Interviewer: The target is a SUKH-4 family immunity protein from Actinomycetes.

Target sequence: MNSYSLVLGSGAVWMVRGYDDGGGEQGYELVNSSVLGLQRVLAVWEEFVRSGWSDEDDGYEEYVEGVVGRARDGDPEAFGDEEAWWARHFEEVELGVLVPEGA

Starting minibinder sequence: NKSKKRTYKKVYKIKFKLMSIIVEIVSDGVINLKVDVDEKNKATGMIIIFKLMIAFAKFVQGDISEEELLLEIVKILEELGGGNVFVIEQN

Folding the sequences together gives this model.
């Protein structure tokens, strides 16, 4: 089960990791620094998911690099390091592990 | 602090195909969204999850009414999920 929290005071979006099934420790991971940042990054993600690109297409890596750049511009704080939540999800796409469902 | 021990939450349960989403609106200004997601549609599932979160944020901040929220939930699920059966419950 995946859990996400939006803190209205800051607008920050967090992913809640861990579970409370008898003493598990919960962790928190920043997804987006603001609701606006979420909207901007999500628009890029949705465009990519619907793009129809395949990792077999010429220029796929350059296309994905451009997509990631635009997402980072949308919420730079959310892409603060390589281990950031969105950075890891875009990396899965870049490596072909998580492929868009498109045409 | 500990003198403010009354926390209220309003819960929405959204069921759509095999996906179950529980949204908790907590009186101290937090929206929690818990999701049981089908692995086959993870990328699209992320779009649904975050569009729902944005819609609930608008509702809690007074930008849209509850009626508008419920219509938006239906719109998101119809456009992205492709299914036509869903249940929205309030607790």
């Amino acid at each position: 089960m995946n859990s996400y929290s939006l803190v209205l005071g800051s607008g920050a979006v967090w992913m809640v990791r861990g579970y409370d099934d008898g003493g598990g420790e919960q962790g928190y991971e920043l997804v987006n620094s603001s609701v606006l940042g979420l909207q901007r990054v999500l628009a890029v993600w949705e465009e990519f998911v619907r793009s129809g690109w395949s990792d077999e297409d010429d220029g796929y890596e350059e296309y994905v690099e451009g997509v990631v750049g635009r997402a980072r511009d949308g919420d730079p704080e959310a892409f603060g390091d390589e281990e950031a939540w969105w950075a890891r999800h875009f990396e899965e796409v870049e490596l072909g592990v998580l492929v868009p469902e498109g045409a | 602090n500990k003198s403010k021990k009354r926390t209220y939450k309003k819960v929405y349960k959204i069921k759509f195909k095999l996906m179950s989403i529980i949204v908790e609106i907590v009186s101290d200004g937090v929206i929690n969204l818990k999701v049981d997601v089908d692995e086959k549609n993870k990328a699209t599932g992320m779009i649904i999850i975050f569009k729902l979160m944005i819609a609930f944020a608008k509702f809690v901040q007074g930008d849209i009414s509850e009626e508008e929220l419920l219509l938006e939930i239906v719109k998101i699920l119809e456009e992205l999920g492709g299914g036509n059966v869903f249940v929205i419950e309030q607790n």

Designer: Every structure and change in binding here is a prediction, not a measurement.

Interviewer: Does the p.Lys42Ser/p.Ile47Tyr variant bind more tightly than the starting design, our template?

Designer: No, less tightly, by prediction. Binder Tyr47 adds a hydrogen bond to target Glu46 but no longer packs against target Val49. The binder also loses salt bridges from Lys42 to target Glu92 and from Lys51 to target Glu46. Either mutation could be responsible.

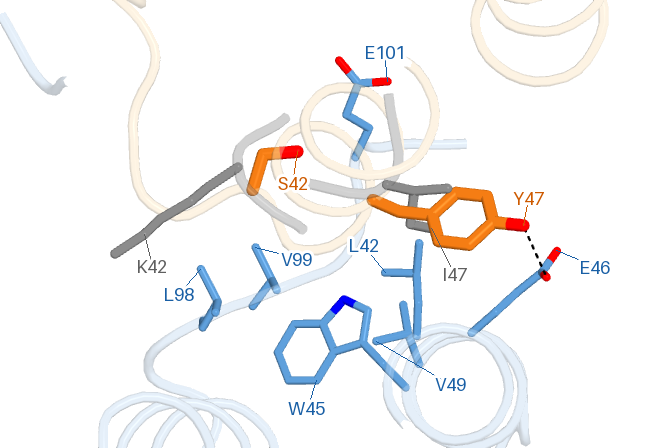
The p.Lys42Ser/p.Ile47Tyr sites near target Trp45, Glu46, Val49 and Leu98, with old side chains gray, new ones orange and target residues blue. Throughout, dashed lines are the polar contacts of just the one model drawn; a bond that most other predictions lack is treated as absent in the text.

Interviewer: Evaluate p.Val30Leu/p.Ile54Leu: better binder, worse binder, or equivalent?

Designer: A better binder, as modelled, so this becomes the template. On the binder's third strand, Val30 only grazes the target, whereas the longer Leu30 rests against target Val7. In its first helix, Leu54 keeps isoleucine's contacts with target Leu38 and Gln39. The added greasy contact may help, but the mutations aren't tested separately.

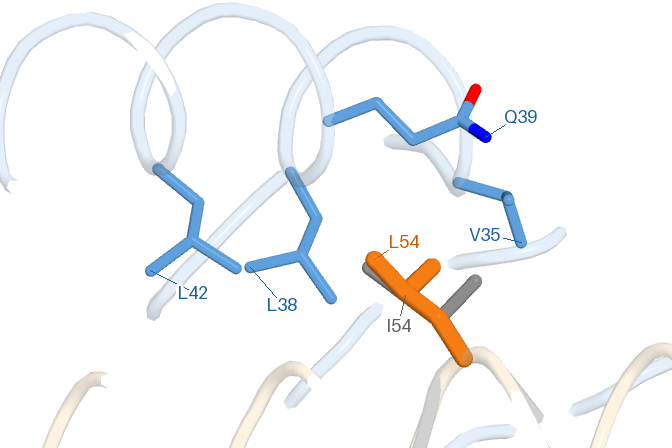
The p.Ile54Leu site with target Val35, Leu38, Gln39 and Leu42.

Interviewer: Is binding diminished in the p.Asn1Ser/p.Asn41Ile variant?

Designer: No, predicted binding is about the same, and the template stays. Binder position 1 has no lasting contact either way, and Ile41 lies against target Glu101 as asparagine does. A charged partner probably offers a hydrophobic side chain little.

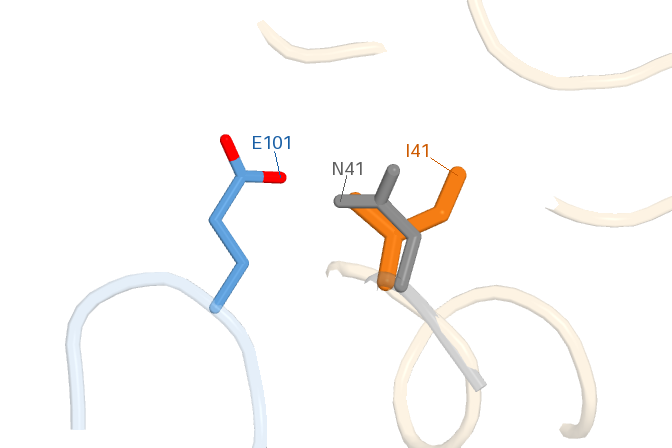
The p.Asn41Ile site with target Glu101.

Interviewer: And p.Lys34Glu/p.Leu80Phe: good idea or bad idea for binding?

Designer: Bad idea; computed binding drops. Phe80, in the binder's second helix, presses against target Glu46 and Arg50, which leucine only brushes. Binder position 34 reverses its charge and stays loosely beside target Asn2 and Ser3. Those contacts don't reveal the cause.

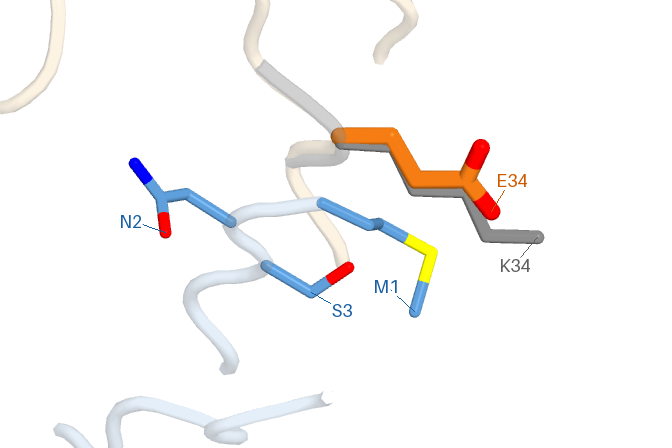
The p.Lys34Glu site with target Met1, Asn2 and Ser3.

Interviewer: What happens when the binder carries p.Lys51Arg?

Designer: Binding is expected to stay level, so we keep lysine. Arginine preserves the salt bridge to target Glu46, though it sits near the like-charged target Arg50. Either positive side chain seems to serve.

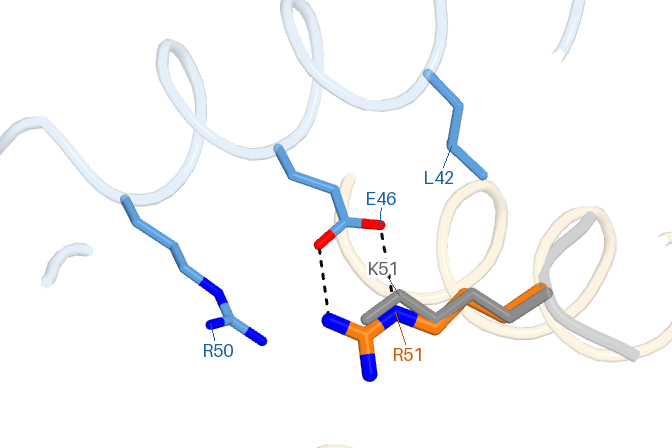
The p.Lys51Arg site with target Leu42, Glu46 and Arg50.

Interviewer: Does p.Gly29Ala/p.Leu33Arg bind more tightly than the template?

Designer: No, far less tightly by prediction, and the variant can't be placed reliably on the target. In the template, binder Gly29 and Leu33 form backbone hydrogen bonds with target Leu8 and Tyr4, pairing strand to strand. Losing glycine's flexibility or introducing a charge could upset that pairing, but that's inference.

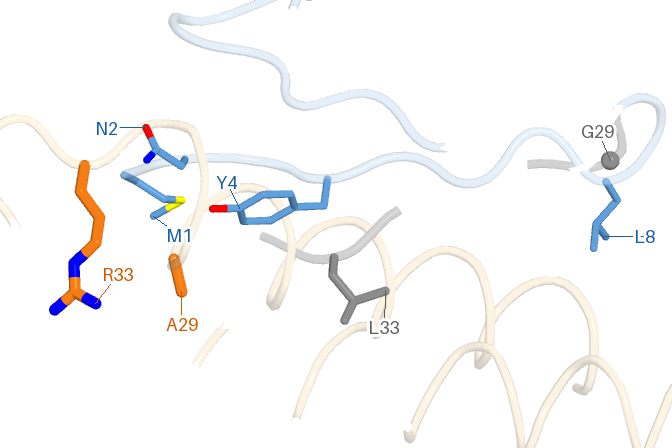
The p.Gly29Ala/p.Leu33Arg variant laid onto the template's pose, with target Met1, Asn2, Tyr4 and Leu8.

Interviewer: How would you rate p.Leu80Met?

Designer: Equivalent in the prediction, so leucine stays. Both side chains merely skim target Arg50. Binder Glu79 loses its salt bridge to that arginine without apparent cost, suggesting this edge contributes little.

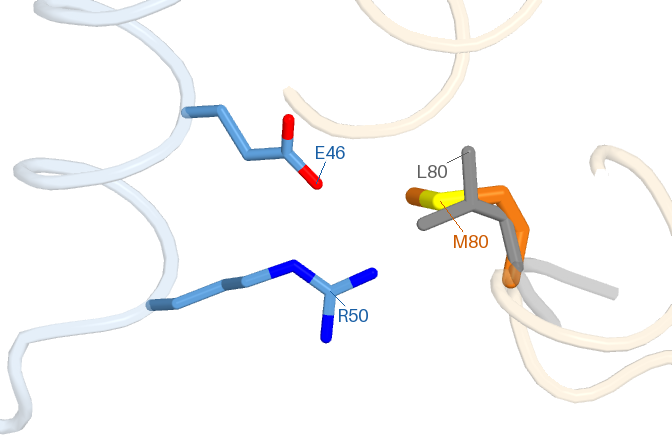
The p.Leu80Met site with target Glu46 and Arg50.

Interviewer: Does p.Val35Leu/p.Phe50Leu diminish binding?

Designer: Yes, predicted binding is diminished. Binder Phe50 fills a hydrophobic pocket lined by target Tyr4, Val31, Leu38, Leu42, Trp85 and Trp86, and the smaller leucine no longer reaches Tyr4 or Val31. Binder Leu35 also loses valine's backbone hydrogen bond to target Asn2 and its packing against Tyr4. Both losses could matter.

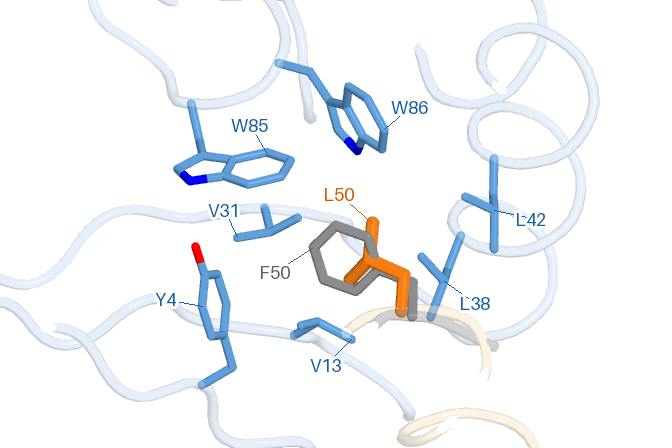
The p.Phe50Leu site with target Tyr4, Val31, Leu38, Leu42, Trp85 and Trp86.

Interviewer: Is p.Leu33Met/p.Leu54Arg a good idea or a bad one?

Designer: A bad one, with modelled binding falling. Binder Arg54 hydrogen-bonds to target Gln39 but gives up target Leu38, a natural partner for leucine. Binder Met33 keeps its backbone bond to target Tyr4, though binder Ile31 stops packing against target Leu6. Lost hydrophobic contact is a plausible cause.

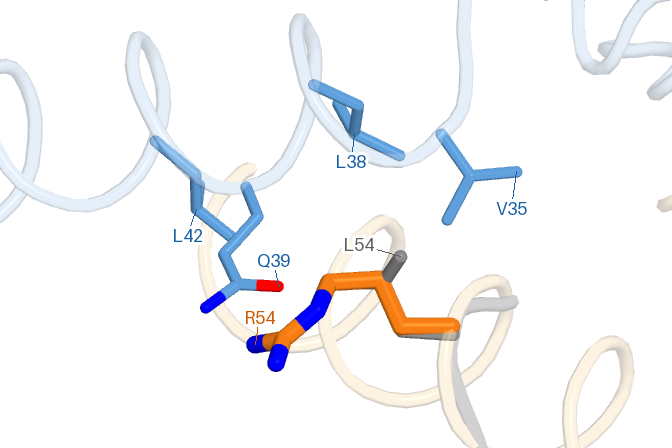
The p.Leu54Arg site with target Val35, Leu38, Gln39 and Leu42.

Interviewer: What does p.Ile31Leu/p.Glu79Gln do to binding?

Designer: It should stay level, leaving the template unchanged. Binder Leu31 retains its backbone bond and packing with target Leu6, but loses target Leu8. Neutralizing binder Glu79 removes both an attraction to target Arg50 and a repulsion from target Glu46, which may cancel.

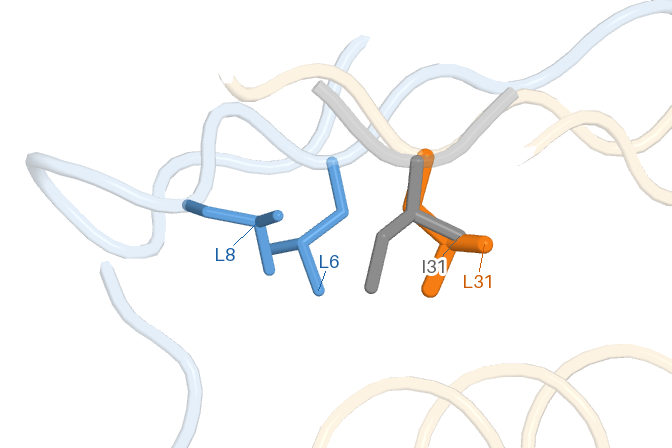
The p.Ile31Leu site with target Leu6 and Leu8.

Interviewer: Is p.Phe50Leu/p.Glu79Arg tighter than the template?

Designer: No, it's predicted to be weaker. Binder Leu50 again falls short of target Tyr4 and Val31, while binder Arg79 turns the salt bridge with target Arg50 into a meeting of like charges. Both Leu50 variants fare worse, which suggests the pocket prefers the aromatic ring, though neither isolates it.

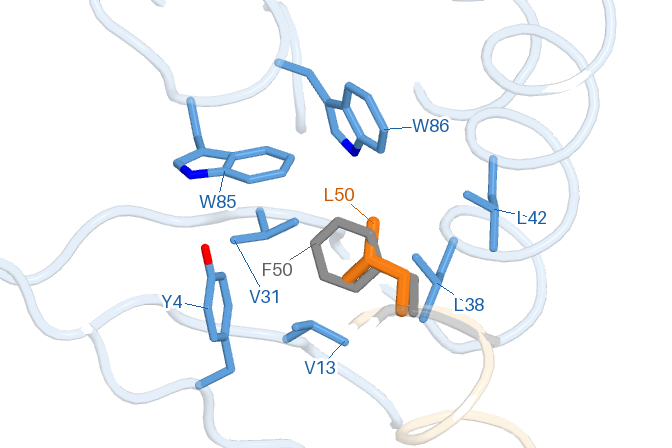
The p.Phe50Leu site in this variant, with target Tyr4, Val31, Leu38, Trp85 and Trp86.

Interviewer: Evaluate p.Asn32His: better, worse, or equivalent?

Designer: Better in the modelling, and it's the new template. On the binder's pairing strand, histidine keeps asparagine's hydrogen bond to target Ser5 and adds packing against target Tyr19. A polar ring can do both jobs, which probably explains the gain.

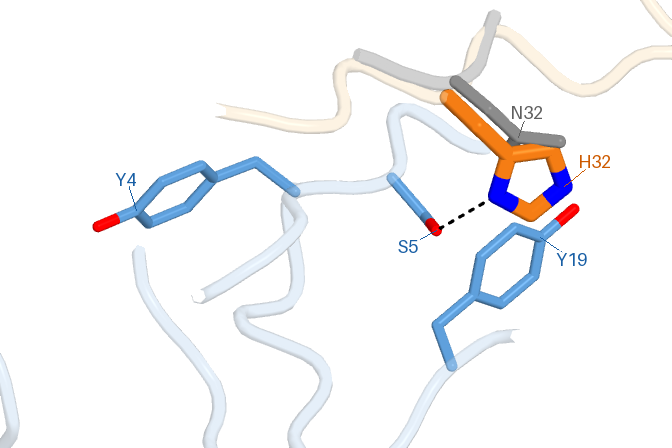
The p.Asn32His site with target Tyr4, Ser5 and Tyr19.

Interviewer: Is binding diminished with p.Lys34Asn?

Designer: Yes, by prediction. In the current template, binder Lys34 lies along target Tyr19 and forms a salt bridge with target Asp20. Short, neutral asparagine gives up both. A need for length and positive charge would also fit the earlier Glu34 result.

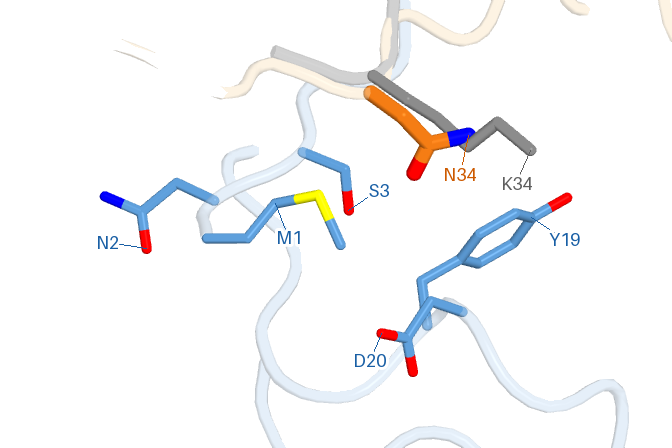
The p.Lys34Asn site with target Asn2, Ser3, Tyr19 and Asp20.

Interviewer: How about p.Leu33Met/p.Asn41Leu, good idea or bad?

Designer: Bad idea; expected affinity drops. Binder Leu41 only brushes target Glu101. Binder Met33 keeps the backbone bond to target Tyr4, but binder Ile31 again loses its packing against target Leu6. That repetition casts suspicion on methionine, without proving it responsible.

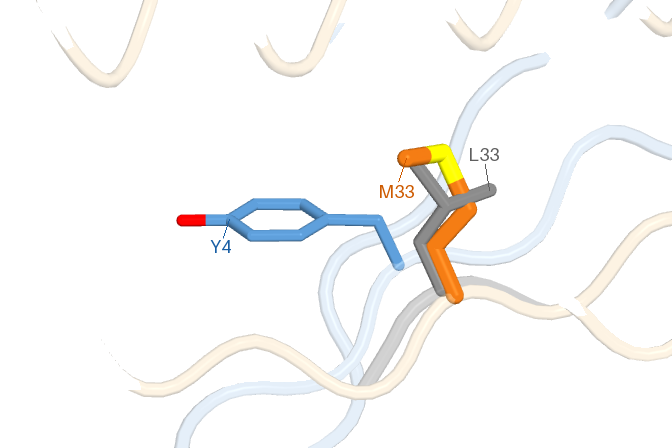
The p.Leu33Met site with target Tyr4.

Interviewer: What happens with p.Glu24Asp/p.Asp36Gln?

Designer: Predicted binding deteriorates. Glu24, on the binder's second strand, hydrogen-bonds to target Tyr19, and aspartate appears too short to do so. Binder Gln36 gains packing against target Met1, but the pair is still a net loss.

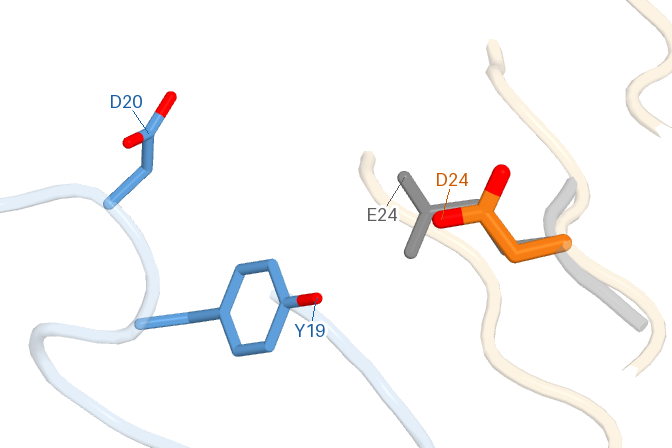
The p.Glu24Asp site with target Tyr19 and Asp20.

Interviewer: Does p.Lys51Arg/p.Met53Trp bind more tightly?

Designer: No, far less tightly, as computed. Binder Arg51 keeps its salt bridge and made little difference alone, so tryptophan is the likely cause. Binder Met53 nestles against target Tyr4, Ser5, Leu6 and Val13, whereas Trp53 pushes toward target Val7, Leu8 and Leu38. Binder Gly29 loses its backbone bond to Leu8, and binder Ile31 its packing against Leu6 and Leu8. The bulky ring seems to pry the strands apart.

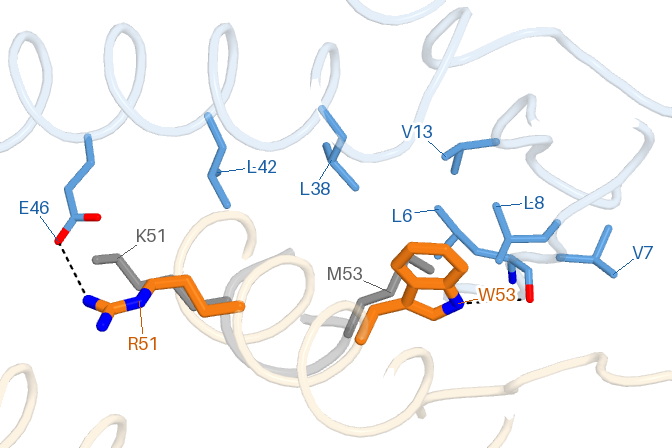
The p.Lys51Arg/p.Met53Trp sites with target Leu6, Val7, Leu8, Val13, Leu38 and Glu46.

Interviewer: What's your assessment of p.Ala43Leu?

Designer: A worse binder, by prediction. In the binder's first helix, leucine keeps alanine's backbone hydrogen bond to target Trp45 and contact with target Val49, and adds packing against target Trp45 and Leu98. The contacts don't explain the drop; crowding is one possibility.

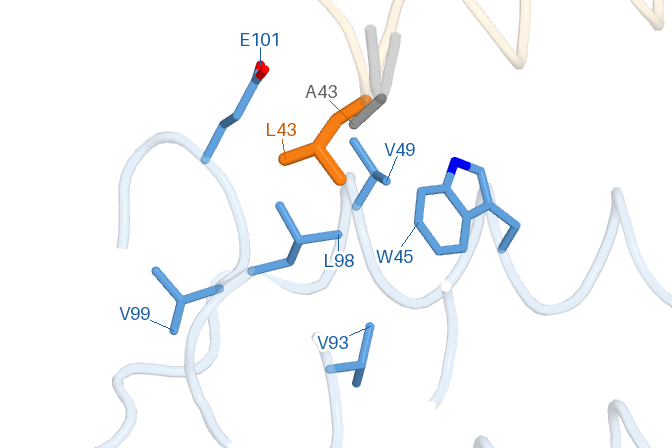
The p.Ala43Leu site with target Trp45, Val49 and Leu98.

Interviewer: Is binding diminished in p.Lys2Leu/p.Met46Ile?

Designer: No, it's predicted to be enhanced, and this becomes the template. Binder Ile46 meets the same target residues as methionine: Trp45, Trp85, Trp86 and His89. Binder Lys42 gains packing against target Leu98, while binder position 2 stays out of steady contact. A stiffer, branched side chain may suit that aromatic cluster, but I can't separate the two mutations.

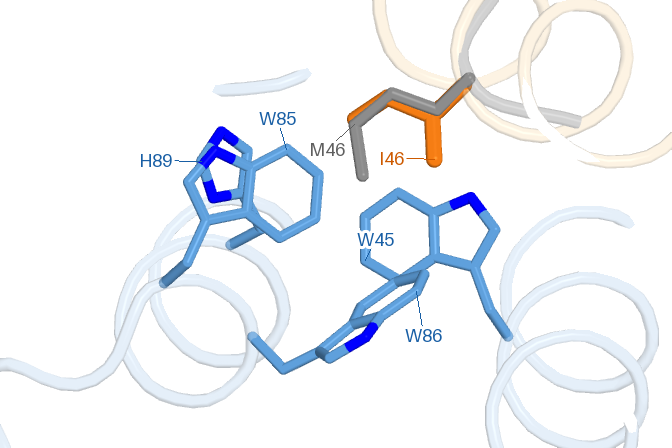
The p.Met46Ile site with target Trp45, Trp85, Trp86 and His89.

Interviewer: And p.His32Leu: good or bad for binding?

Designer: Bad; modelled binding drops. Here binder His32 hydrogen-bonds to target Ser3, Ser5 and the Tyr4 backbone, and packs against target Val16 and Tyr19. Leucine touches Ser5 and Tyr19, but its side chain can't form hydrogen bonds. Alongside the asparagine comparison, this suggests the site rewards polarity and packing together.

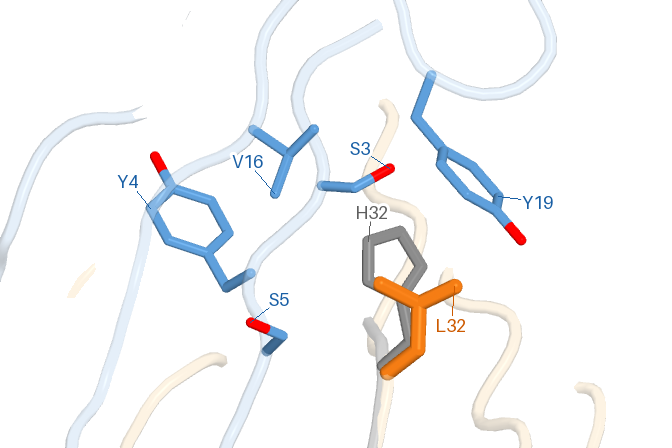
The p.His32Leu site with target Ser3, Tyr4, Ser5, Val16 and Tyr19.

Interviewer: Which design comes out best overall?

Designer: The one carrying p.Lys2Leu/p.Val30Leu/p.Asn32His/p.Met46Ile/p.Ile54Leu. It's predicted to bind far better than the start, with a confidently modelled interface.

Its sequence is: NLSKKRTYKKVYKIKFKLMSIIVEIVSDGLIHLKVDVDEKNKATGIIIIFKLMLAFAKFVQGDISEEELLLEIVKILEELGGGNVFVIEQN

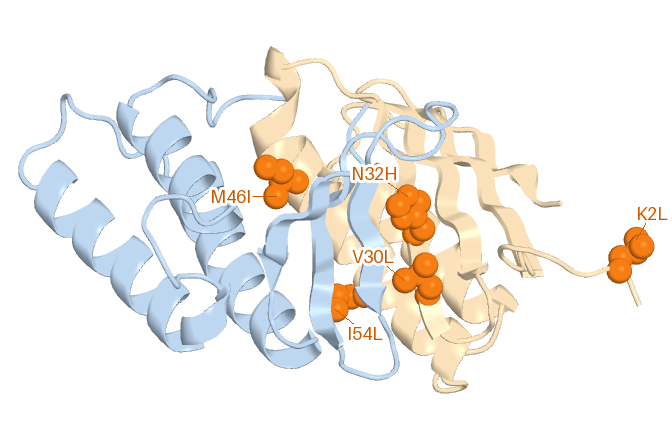
The final complex, with the target pale blue, the binder pale orange and side chains that differ from the start as orange spheres.

Interviewer: So what does this target want from a binder?

Designer: The predictions favor a strand that pairs with the target's N-terminal strand, through the backbones of binder Gly29, Ile31, Leu33 and Val35. Along it, they favor Leu30 against target Val7, a polar ring at 32 for the target's serines and Tyr19, and a long positive side chain at 34 for target Asp20. Binder Glu24 appears to need its full length to reach Tyr19.

They also favor a helix with well-fitted hydrophobic side chains: small Ala43, Ile46 against the target's tryptophans, Ile47 by target Val49, aromatic Phe50 in the pocket, flexible Met53 beside the paired strands, and Leu54 against target Leu38. Lysine or arginine at binder position 51 complements target Glu46.

They argue against added bulk at binder positions 43 and 53, and against shortening Lys34 or making position 32 purely hydrophobic. Less certainly, since these mutations come in pairs, avoid shrinking Phe50, charging position 54, or replacing Gly29 or Leu33. Extra contacts alone don't ensure better predicted binding, especially when they cost the strand pairing.